A binder for this site on MraZ, a bacterial transcriptional regulator, has to cover an uneven patch of aromatic and aliphatic side chains while living alongside the charged and polar groups around it. The chemical problem is to bury the greasy surface without crowding it or stranding a charge away from water.

The target sequence was: MLRRASKRKKSSFTKVSEDKVFLGSYRPSFNLKSRRIALPKKLRDYLATSKIILSFGFEKCIFGFDIKAWEKESARSVGLPLTERSARDIRRFIFSGAEHIKLDDQGRFVIPNSLLEYAQIKKPTIIGAGDHFEIWDESIWQGHKDKLQRVNR

The starting design, a 63-residue minibinder, was: SDEEREAEIERKAEAIRRILKFLGLSTPKDVEIVTKIVASFFPGWMGSEEAPEVIEKLKKEYS

This is the structural model for those sequences.
């Protein structure tokens, strides 16, 4: 019996409707004194609830997650071995640095001062990064973006 | 390009260095454990192909 070679085309509808993806680059309004910032509507539309997780990023930025996605990822990681001190230390670092944040009715939230200091944010830009979003200082982000564009050319 | 990839690996390695320093960790075993757990937690930031390269790069520094 002859087998048909089938290369299934994945439709854009299937991929878009099943995967929520944080996209885009935004310069939100921000008050440095109150540390209040507006999450862009396009990013808010991907949130399951009015709750997010903010954590330190591994570069000079803040990671932001939908709270349901964070719960799913953290549940996945609980099976990793804890016999090594360094494994316990990095887990404590990740979980203790994460904060629950609630958006108000206008999609605004307050950034913890410790995260602003960590990321050295004076004027924020928000970047969609696929499965999460990131908050950067605009000047630091522009420097990274310029470096990437120069290398790509 | 190879330059873009090497630059990205170096950026990720620098982030892991900062984490190791903050935690007071300094052995090649610490490099491997921390990097694997970060990659497991944040696959969108450090992919499965990047993690081995970051580990190899850092192990030379921490040997």
């Amino acid at each position: 019996m002859l087998r048909r070679a089938s290369k299934r085309k994945k439709s854009s509808f299937t991929k878009v409707s099943e995967d929520k993806v944080f996209l885009g680059s935004y310069r939100p309004s921000f008050n440095l004194k109150s540390r209040r910032i507006a999450l862009p509507k396009k990013l808010r539309d991907y949130l399951a609830t009015s709750k997010i997780i903010l954590s330190f990023g591994f570069e000079k930025c803040i990671f932001g997650f939908d709270i349901k996605a964070w719960e799913k990822e953290s549940a996945r990681s609980v099976g990793l071995p804890l016999t090594e001190r360094s494994a316990r230390d990095i887990r404590r670092f990740i979980f203790s640095g994460a904060e629950h944040i609630k958006l108000d009715d206008q999609g605004r939230f307050v950034i913890p001062n410790s995260l602003l200091e960590y990321a050295q944010i004076k004027k924020p830009t928000i970047i969609g990064a696929g499965d999460h979003f990131e908050i950067w200082d605009e000047s630091i982000w522009q420097g990274h973006k310029d470096k990437l564009q120069r290398v790509n050319r | 390009s190879d330059e873009e990839r090497e630059a990205e690996i170096e950026r990720k390695a620098e982030a892991i260095r900062r984490i190791l320093k903050f935690l007071g960790l300094s052995t090649p075993k610490d490099v491997e454990i921390v990097t694997k757990i970060v990659a497991s937690f944040f696959p969108g930031w450090m992919g499965s192909e990047e993690a081995p390269e970051v580990i190899e790069k850092l192990k030379k520094e921490y040997s």

All the structures and binding effects described here came from computation, and none was measured at the bench. The binder met the target with its first two helices and the loops following them. Its first helix ran past the target's F58 and F93, and its second lay against the target's S86, A87 and I90. Each mutant was built on the best design so far and compared with it.

The first mutant, R11→E, replaced an arginine in the binder's first helix that formed a salt bridge with the target's E59. It was predicted to bind worse. The new glutamate sat close to E59, so an attraction had probably become a repulsion, and the starting design was kept.

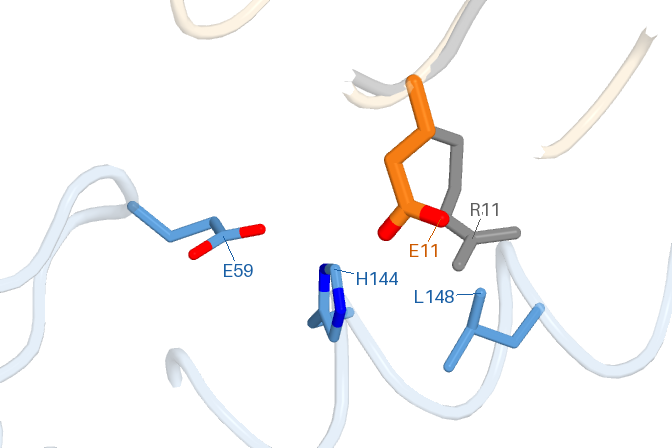
R11→E near the target's E59, H144 and L148, with the old binder laid onto the new pose, the old side chain gray, the new one orange and target residues blue. In every panel, a dashed line is a polar contact in that particular model; some don't hold up in repeat predictions, and the text doesn't count them.

I37→K changed a residue in the second helix that rested against the target's A87 and I90. Computed binding fell sharply, and the mutant was dropped. The complex could not be modelled reliably, so there were no new contacts to read, but burying a charged amine among nonpolar groups would be expected to cost a great deal.

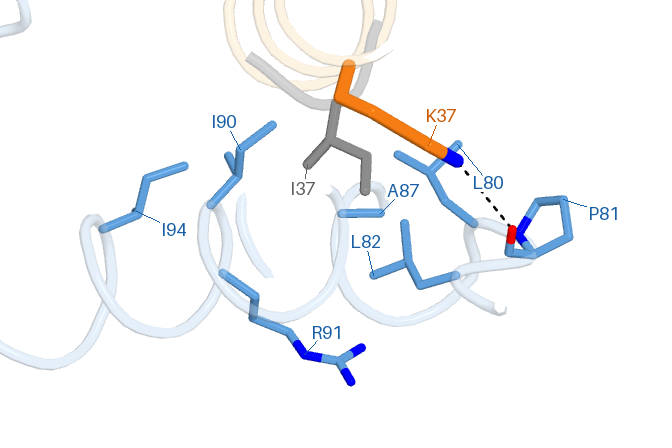
I37→K with the target's L80, A87, I90 and I94.

Further along that helix, F41→M replaced a ring that touched the target's W70, S74, S77, I94 and F95. The modelled interaction got stronger, and this became the best design so far. Methionine kept those neighbours except W70. Its slimmer, flexible chain may have fitted the recess more comfortably than a rigid ring, although the contacts alone did not explain the gain.

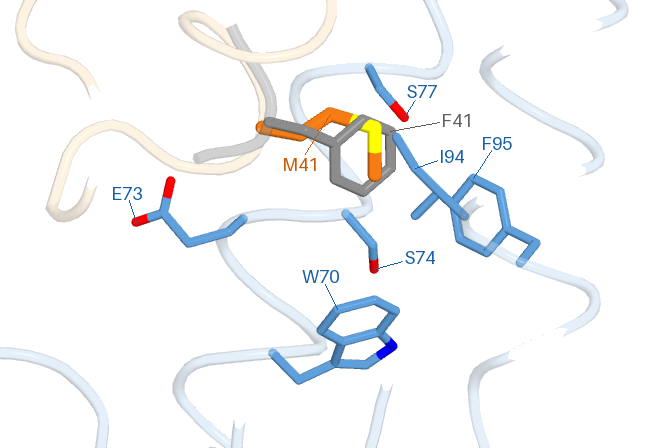
F41→M among the target's W70, S74, S77, I94 and F95.

I33→V shortened a second-helix side chain lying against the target's E84, S86 and A87. Computed binding stayed about level, so isoleucine remained. Valine still reached S86 and A87 but lost E84, suggesting that this outer contact contributed little.

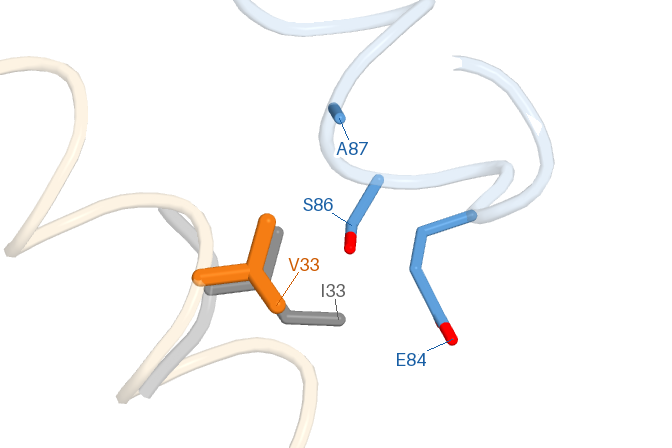
I33→V beside the target's E84, S86 and A87.

I33→W put a large indole in place of the same isoleucine, over the target's E84, S86 and A87. This mutant was predicted to bind far worse and was discarded. No trustworthy placement of the binder emerged. Taken with the valine result, that suggested a close approach to the target, with room for a small branched residue but not for tryptophan.

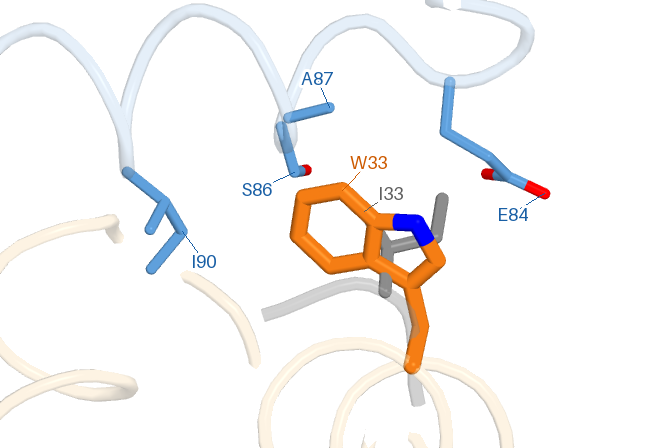
I33→W with the target's E84, S86, A87 and I90.

In the loop after the second helix, F42→I altered a residue nestled among the target's F58, F63, F65, W70 and I94. The modelled interaction weakened, and phenylalanine stayed. Isoleucine held on to the target's phenylalanines but no longer reached W70 or I94. The full ring was probably needed to span this largely aromatic pocket.

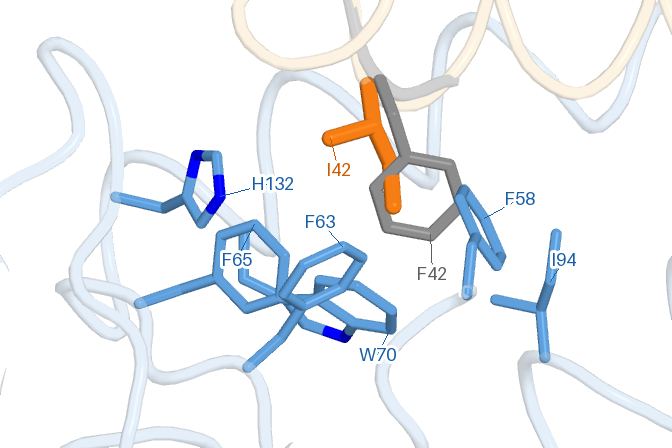
F42→I among the target's F58, F63, F65, W70 and I94.

A15→E replaced a small first-helix residue that touched the target's F58. Computed binding went down, and the substitution was not kept. The glutamate contacted both F58 and E59, placing like charges together, which was the likeliest cause. Elsewhere, the binder's I19 gained the target's F93, and the target's W70 exchanged the binder's F42 for M41.

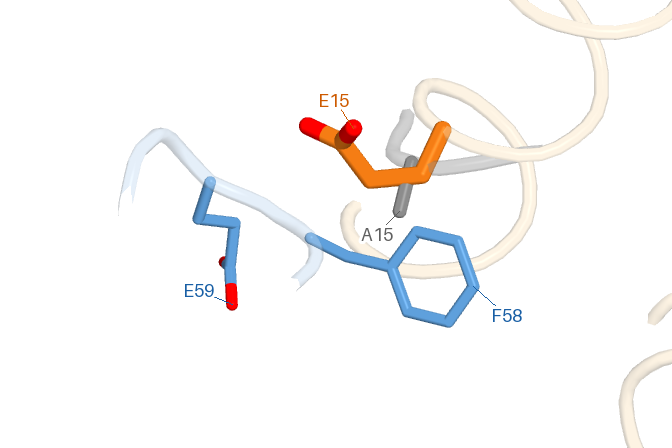
A15→E next to the target's F58 and E59.

The next mutant combined F22→L, V38→I and M41→V. The binder's F22 had leaned on the target's F93, V38 on F58 and I90, and M41 on S74, S77, I94 and F95. It was predicted to bind about as well as before and was not adopted. L22 and I38 kept their partners, whereas V41 only grazed its pocket. A gain at one position could have hidden a loss at another.

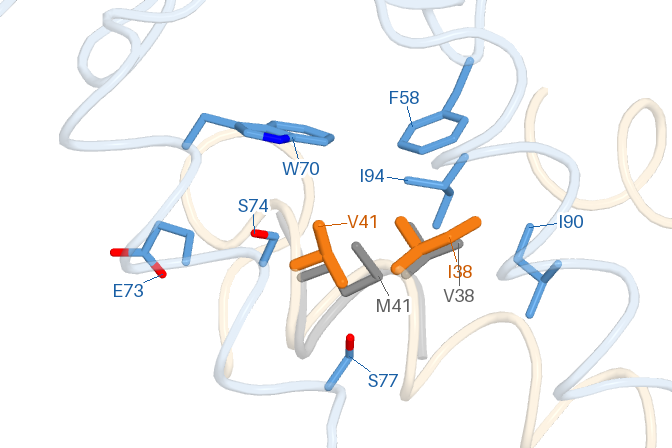
M41→V and V38→I with the target's F58, W70, S74, S77, I90 and I94.

S40→K changed a second-helix residue whose backbone made a hydrogen bond to the target's R76. The modelled interaction was essentially unchanged, and serine stayed. Lysine lay along the target's R76 and L80, while the binder's I19 picked up F93. The position evidently had room for a long side chain, but these added contacts brought no clear benefit.

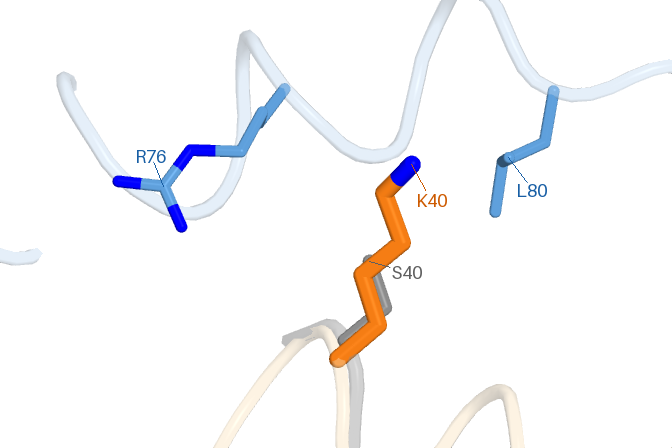
S40→K beside the target's R76 and L80.

V34→I added a methyl group to a second-helix residue touching the target's I90. It was predicted to bind worse and was set aside. Isoleucine reached the target's S86 as well as I90, but the binder's V38 lost its own contact with I90. The extra bulk may have propped the helix slightly away from the target.

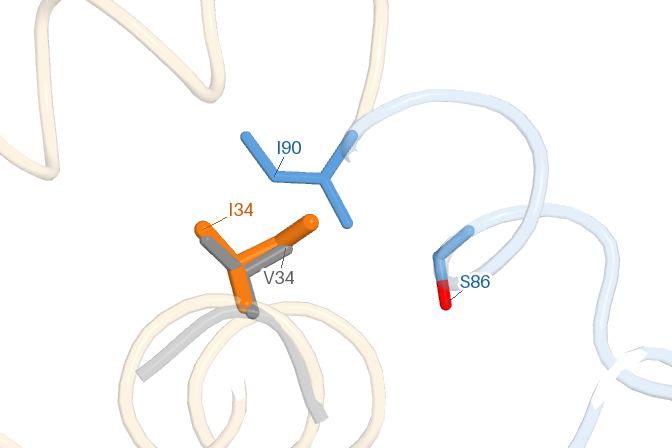
V34→I against the target's S86 and I90.

F22→I, V38→I and S40→R were then made together. The binder's F22 had touched the target's F93, V38 had touched F58 and I90, and the S40 backbone had bonded to R76. Computed binding went up, making this the best design so far. Both isoleucines kept the old partners, and R40 hydrogen-bonded to the backbone of the target's R76 while resting on L80. The binder's R18 also gained a hydrogen bond and packing with the target's Y118, though its G44 lost a backbone bond to D131. Better packing or the new polar contacts could have been responsible, and no substitution could be credited alone.

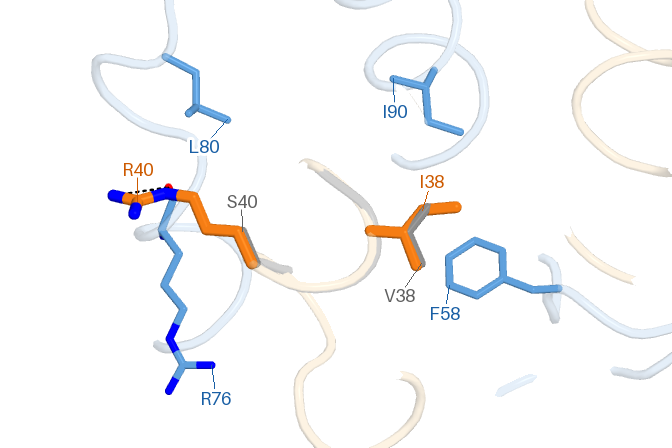
V38→I and S40→R with the target's F58, R76, L80 and I90.

I37→V trimmed an isoleucine that now contacted the target's L80, A87 and I90. Computed binding hardly moved, so isoleucine was retained. Valine lost A87 but kept L80 and I90, and the binder's R40 gained a hydrogen bond to the backbone of the target's V78. Given the lysine result, nonpolar character seemed to matter more here than exact size.

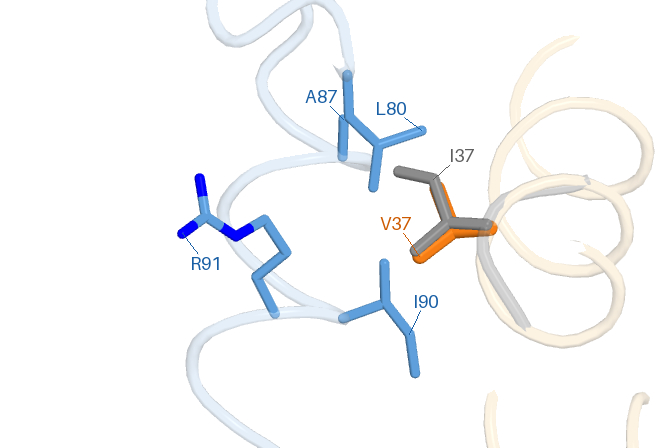
I37→V with the target's L80, A87, I90 and R91.

R18→E reversed the charge of the first-helix residue that lay against the target's Y118 and hydrogen-bonded to it. The modelled interaction got weaker, and arginine stayed. Glutamate found no lasting partner, probably lacking both the reach and the hydrogen-bond donors of arginine. New contacts from the binder's E4, P43 and G44 to the target's N152, E73 and D131, respectively, did not compensate.

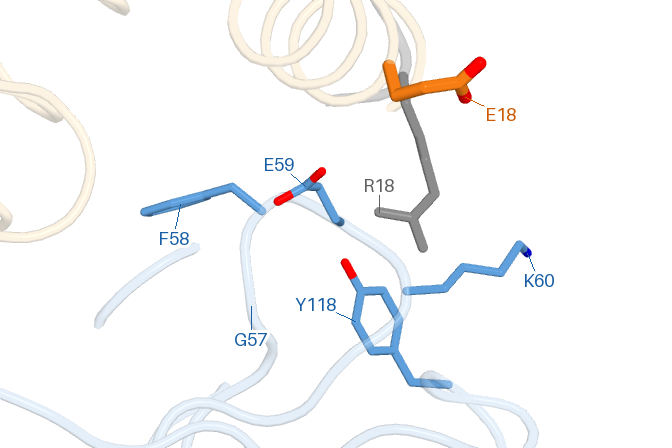
R18→E near the target's F58, E59, K60 and Y118.

I19→Y enlarged the neighbouring residue, which touched the target's F58. The mutant was predicted to bind much worse and was abandoned. Yet tyrosine contacted the target's F58, I90 and F93 and hydrogen-bonded to Y118 and to the backbone of G57 and F58. Meanwhile the binder's R18 lost its packing against Y118, and M41 lost the target's S77. The ring may have wedged the surfaces apart, but the contacts did not readily explain so large a drop.

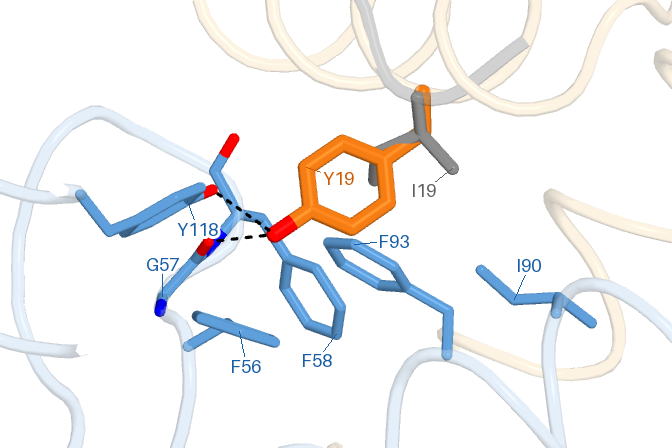
I19→Y among the target's G57, F58, I90, F93 and Y118.

Another mutant carried E3→L, K29→R and P43→V. The binder's E3, near its amino terminus, had only brushed the target's V151, K29 had lain against E84 in a salt bridge, and the loop residue P43 had touched R76. Computed binding was much the same, and none was carried forward. R29 preserved the salt bridge, L3 and V43 made only glancing contacts, and the binder's R11 gained the target's H144. These positions at the rim appeared tolerant, at least in combination.

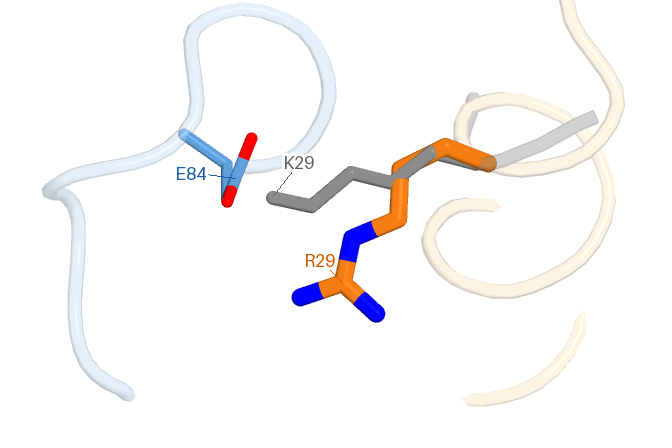
K29→R beside the target's E84.

R18→Q, I22→V and L23→W were combined at the end of the first helix. The binder's R18 had engaged the target's Y118, I22 had touched F93, and L23 had covered D89, I90 and F93. The modelled interaction became far weaker, and all three were discarded. Q18 and V22 made no persistent contacts. W23 kept D89 and F93 and bonded through its backbone to the target's R85, but lost I90. Shortening two side chains while enlarging a third probably spoiled the fit, though their shares could not be separated.

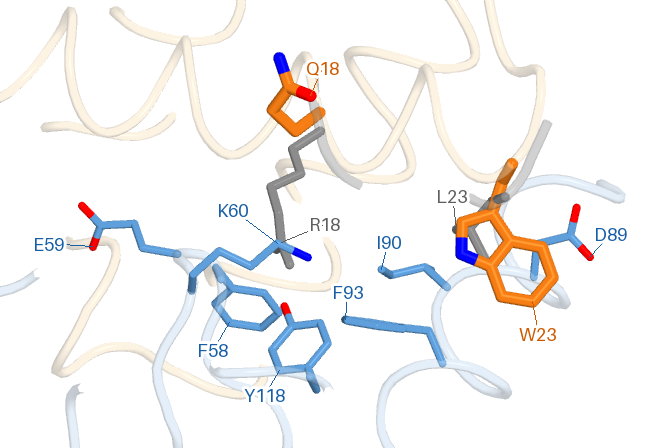
L23→W and R18→Q with the target's F58, D89, I90, F93 and Y118.

K29→R was also made alone, replacing the second-helix lysine paired with the target's E84. It was predicted to bind neither better nor worse, so lysine stayed. Arginine formed the same salt bridge, suggesting that either positive side chain would serve.

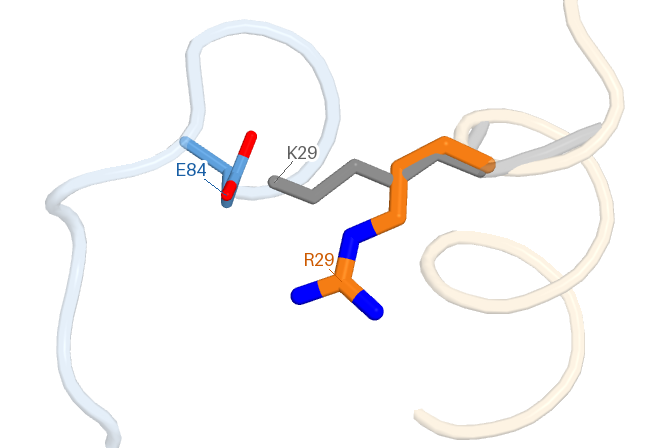
K29→R with the target's E84.

E3→N, I37→Q and F42→H came as a group. The binder's E3 had grazed the target's V151, I37 had touched L80, A87 and I90, and F42 had sat among F58, F65, W70 and I94. Computed binding went down, and the mutant was not kept. N3 had no stable partner, Q37 retained only I90, and H42 only F58 and F65. Putting polar groups into two greasy sites was the likely cost, consistent with the earlier single substitutions there.

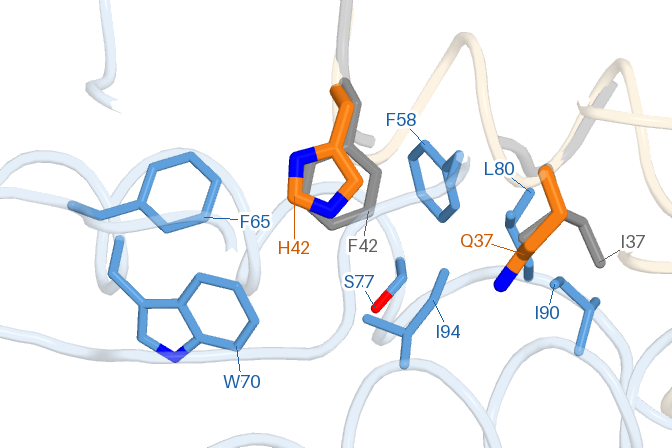
F42→H and I37→Q with the target's F58, F65, W70, L80, I90 and I94.

E3→K, A15→L and G24→A were made in one mutant. The binder's E3 had been in faint contact with the target's V151, A15 had touched F58, and the loop residue G24 had skimmed R85. It was predicted to bind far worse and was dropped. The modelled complex was too uncertain to interpret. Leucine might have crowded F58, or losing glycine might have strained the turn between the helices, but neither substitution was tested alone.

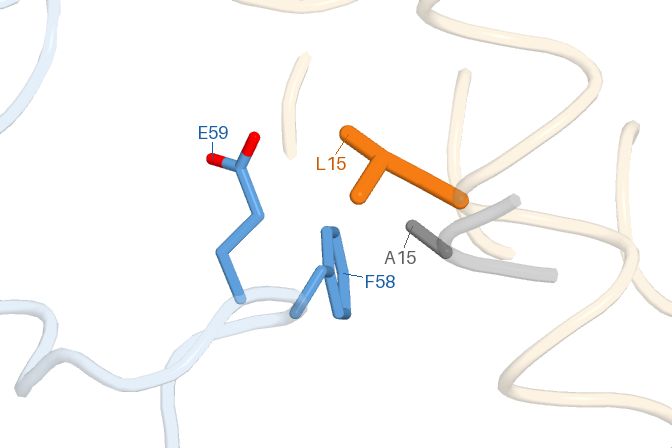
A15→L near the target's F58 and E59.

The best design overall carried F22→I, V38→I, S40→R and F41→M. It was predicted to bind far better than the starting design, and its interface was modelled with confidence.

Its sequence was: SDEEREAEIERKAEAIRRILKILGLSTPKDVEIVTKIIARMFPGWMGSEEAPEVIEKLKKEYS

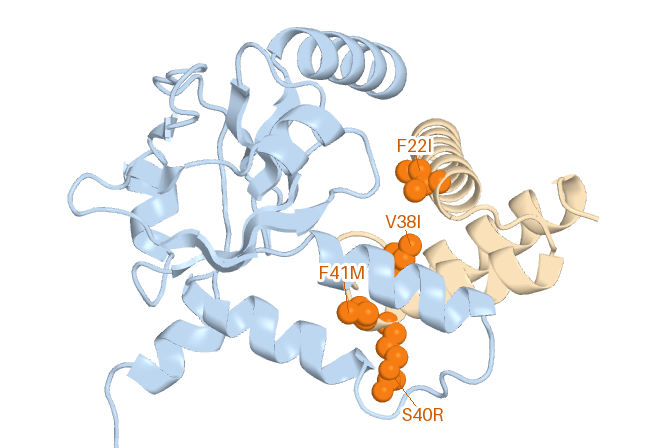
The whole final complex, with the target pale blue, the binder pale orange and the side chains that differ from the start shown as orange spheres.

The predictions favored a closely fitted nonpolar core over the target's F58, I90, F93 and I94. On the binder, that meant phenylalanine at 42 in the aromatic pocket, methionine in preference to phenylalanine at 41, isoleucine or valine at 33 and 37, and valine at 34. The first helix contributed alanine at 15, isoleucine at 19 and leucine at 23. Isoleucines at 22 and 38 belonged to the best combination, though their separate value remained unknown.

Around that core, the predictions favored arginine at binder position 11 near the target's E59 and at 18 against Y118, and accepted lysine or arginine at 29 opposite E84. Arginine at 40, reaching the target's R76 backbone, was supported only as part of a combination. They disfavored acidic residues at 11, 15 and 18, charged or polar groups in the greasy sites at 37 and 42, and added bulk at 19, 33 and 34. A side chain that simply touched more of this target was often no better in predicted binding than one that fitted the space available.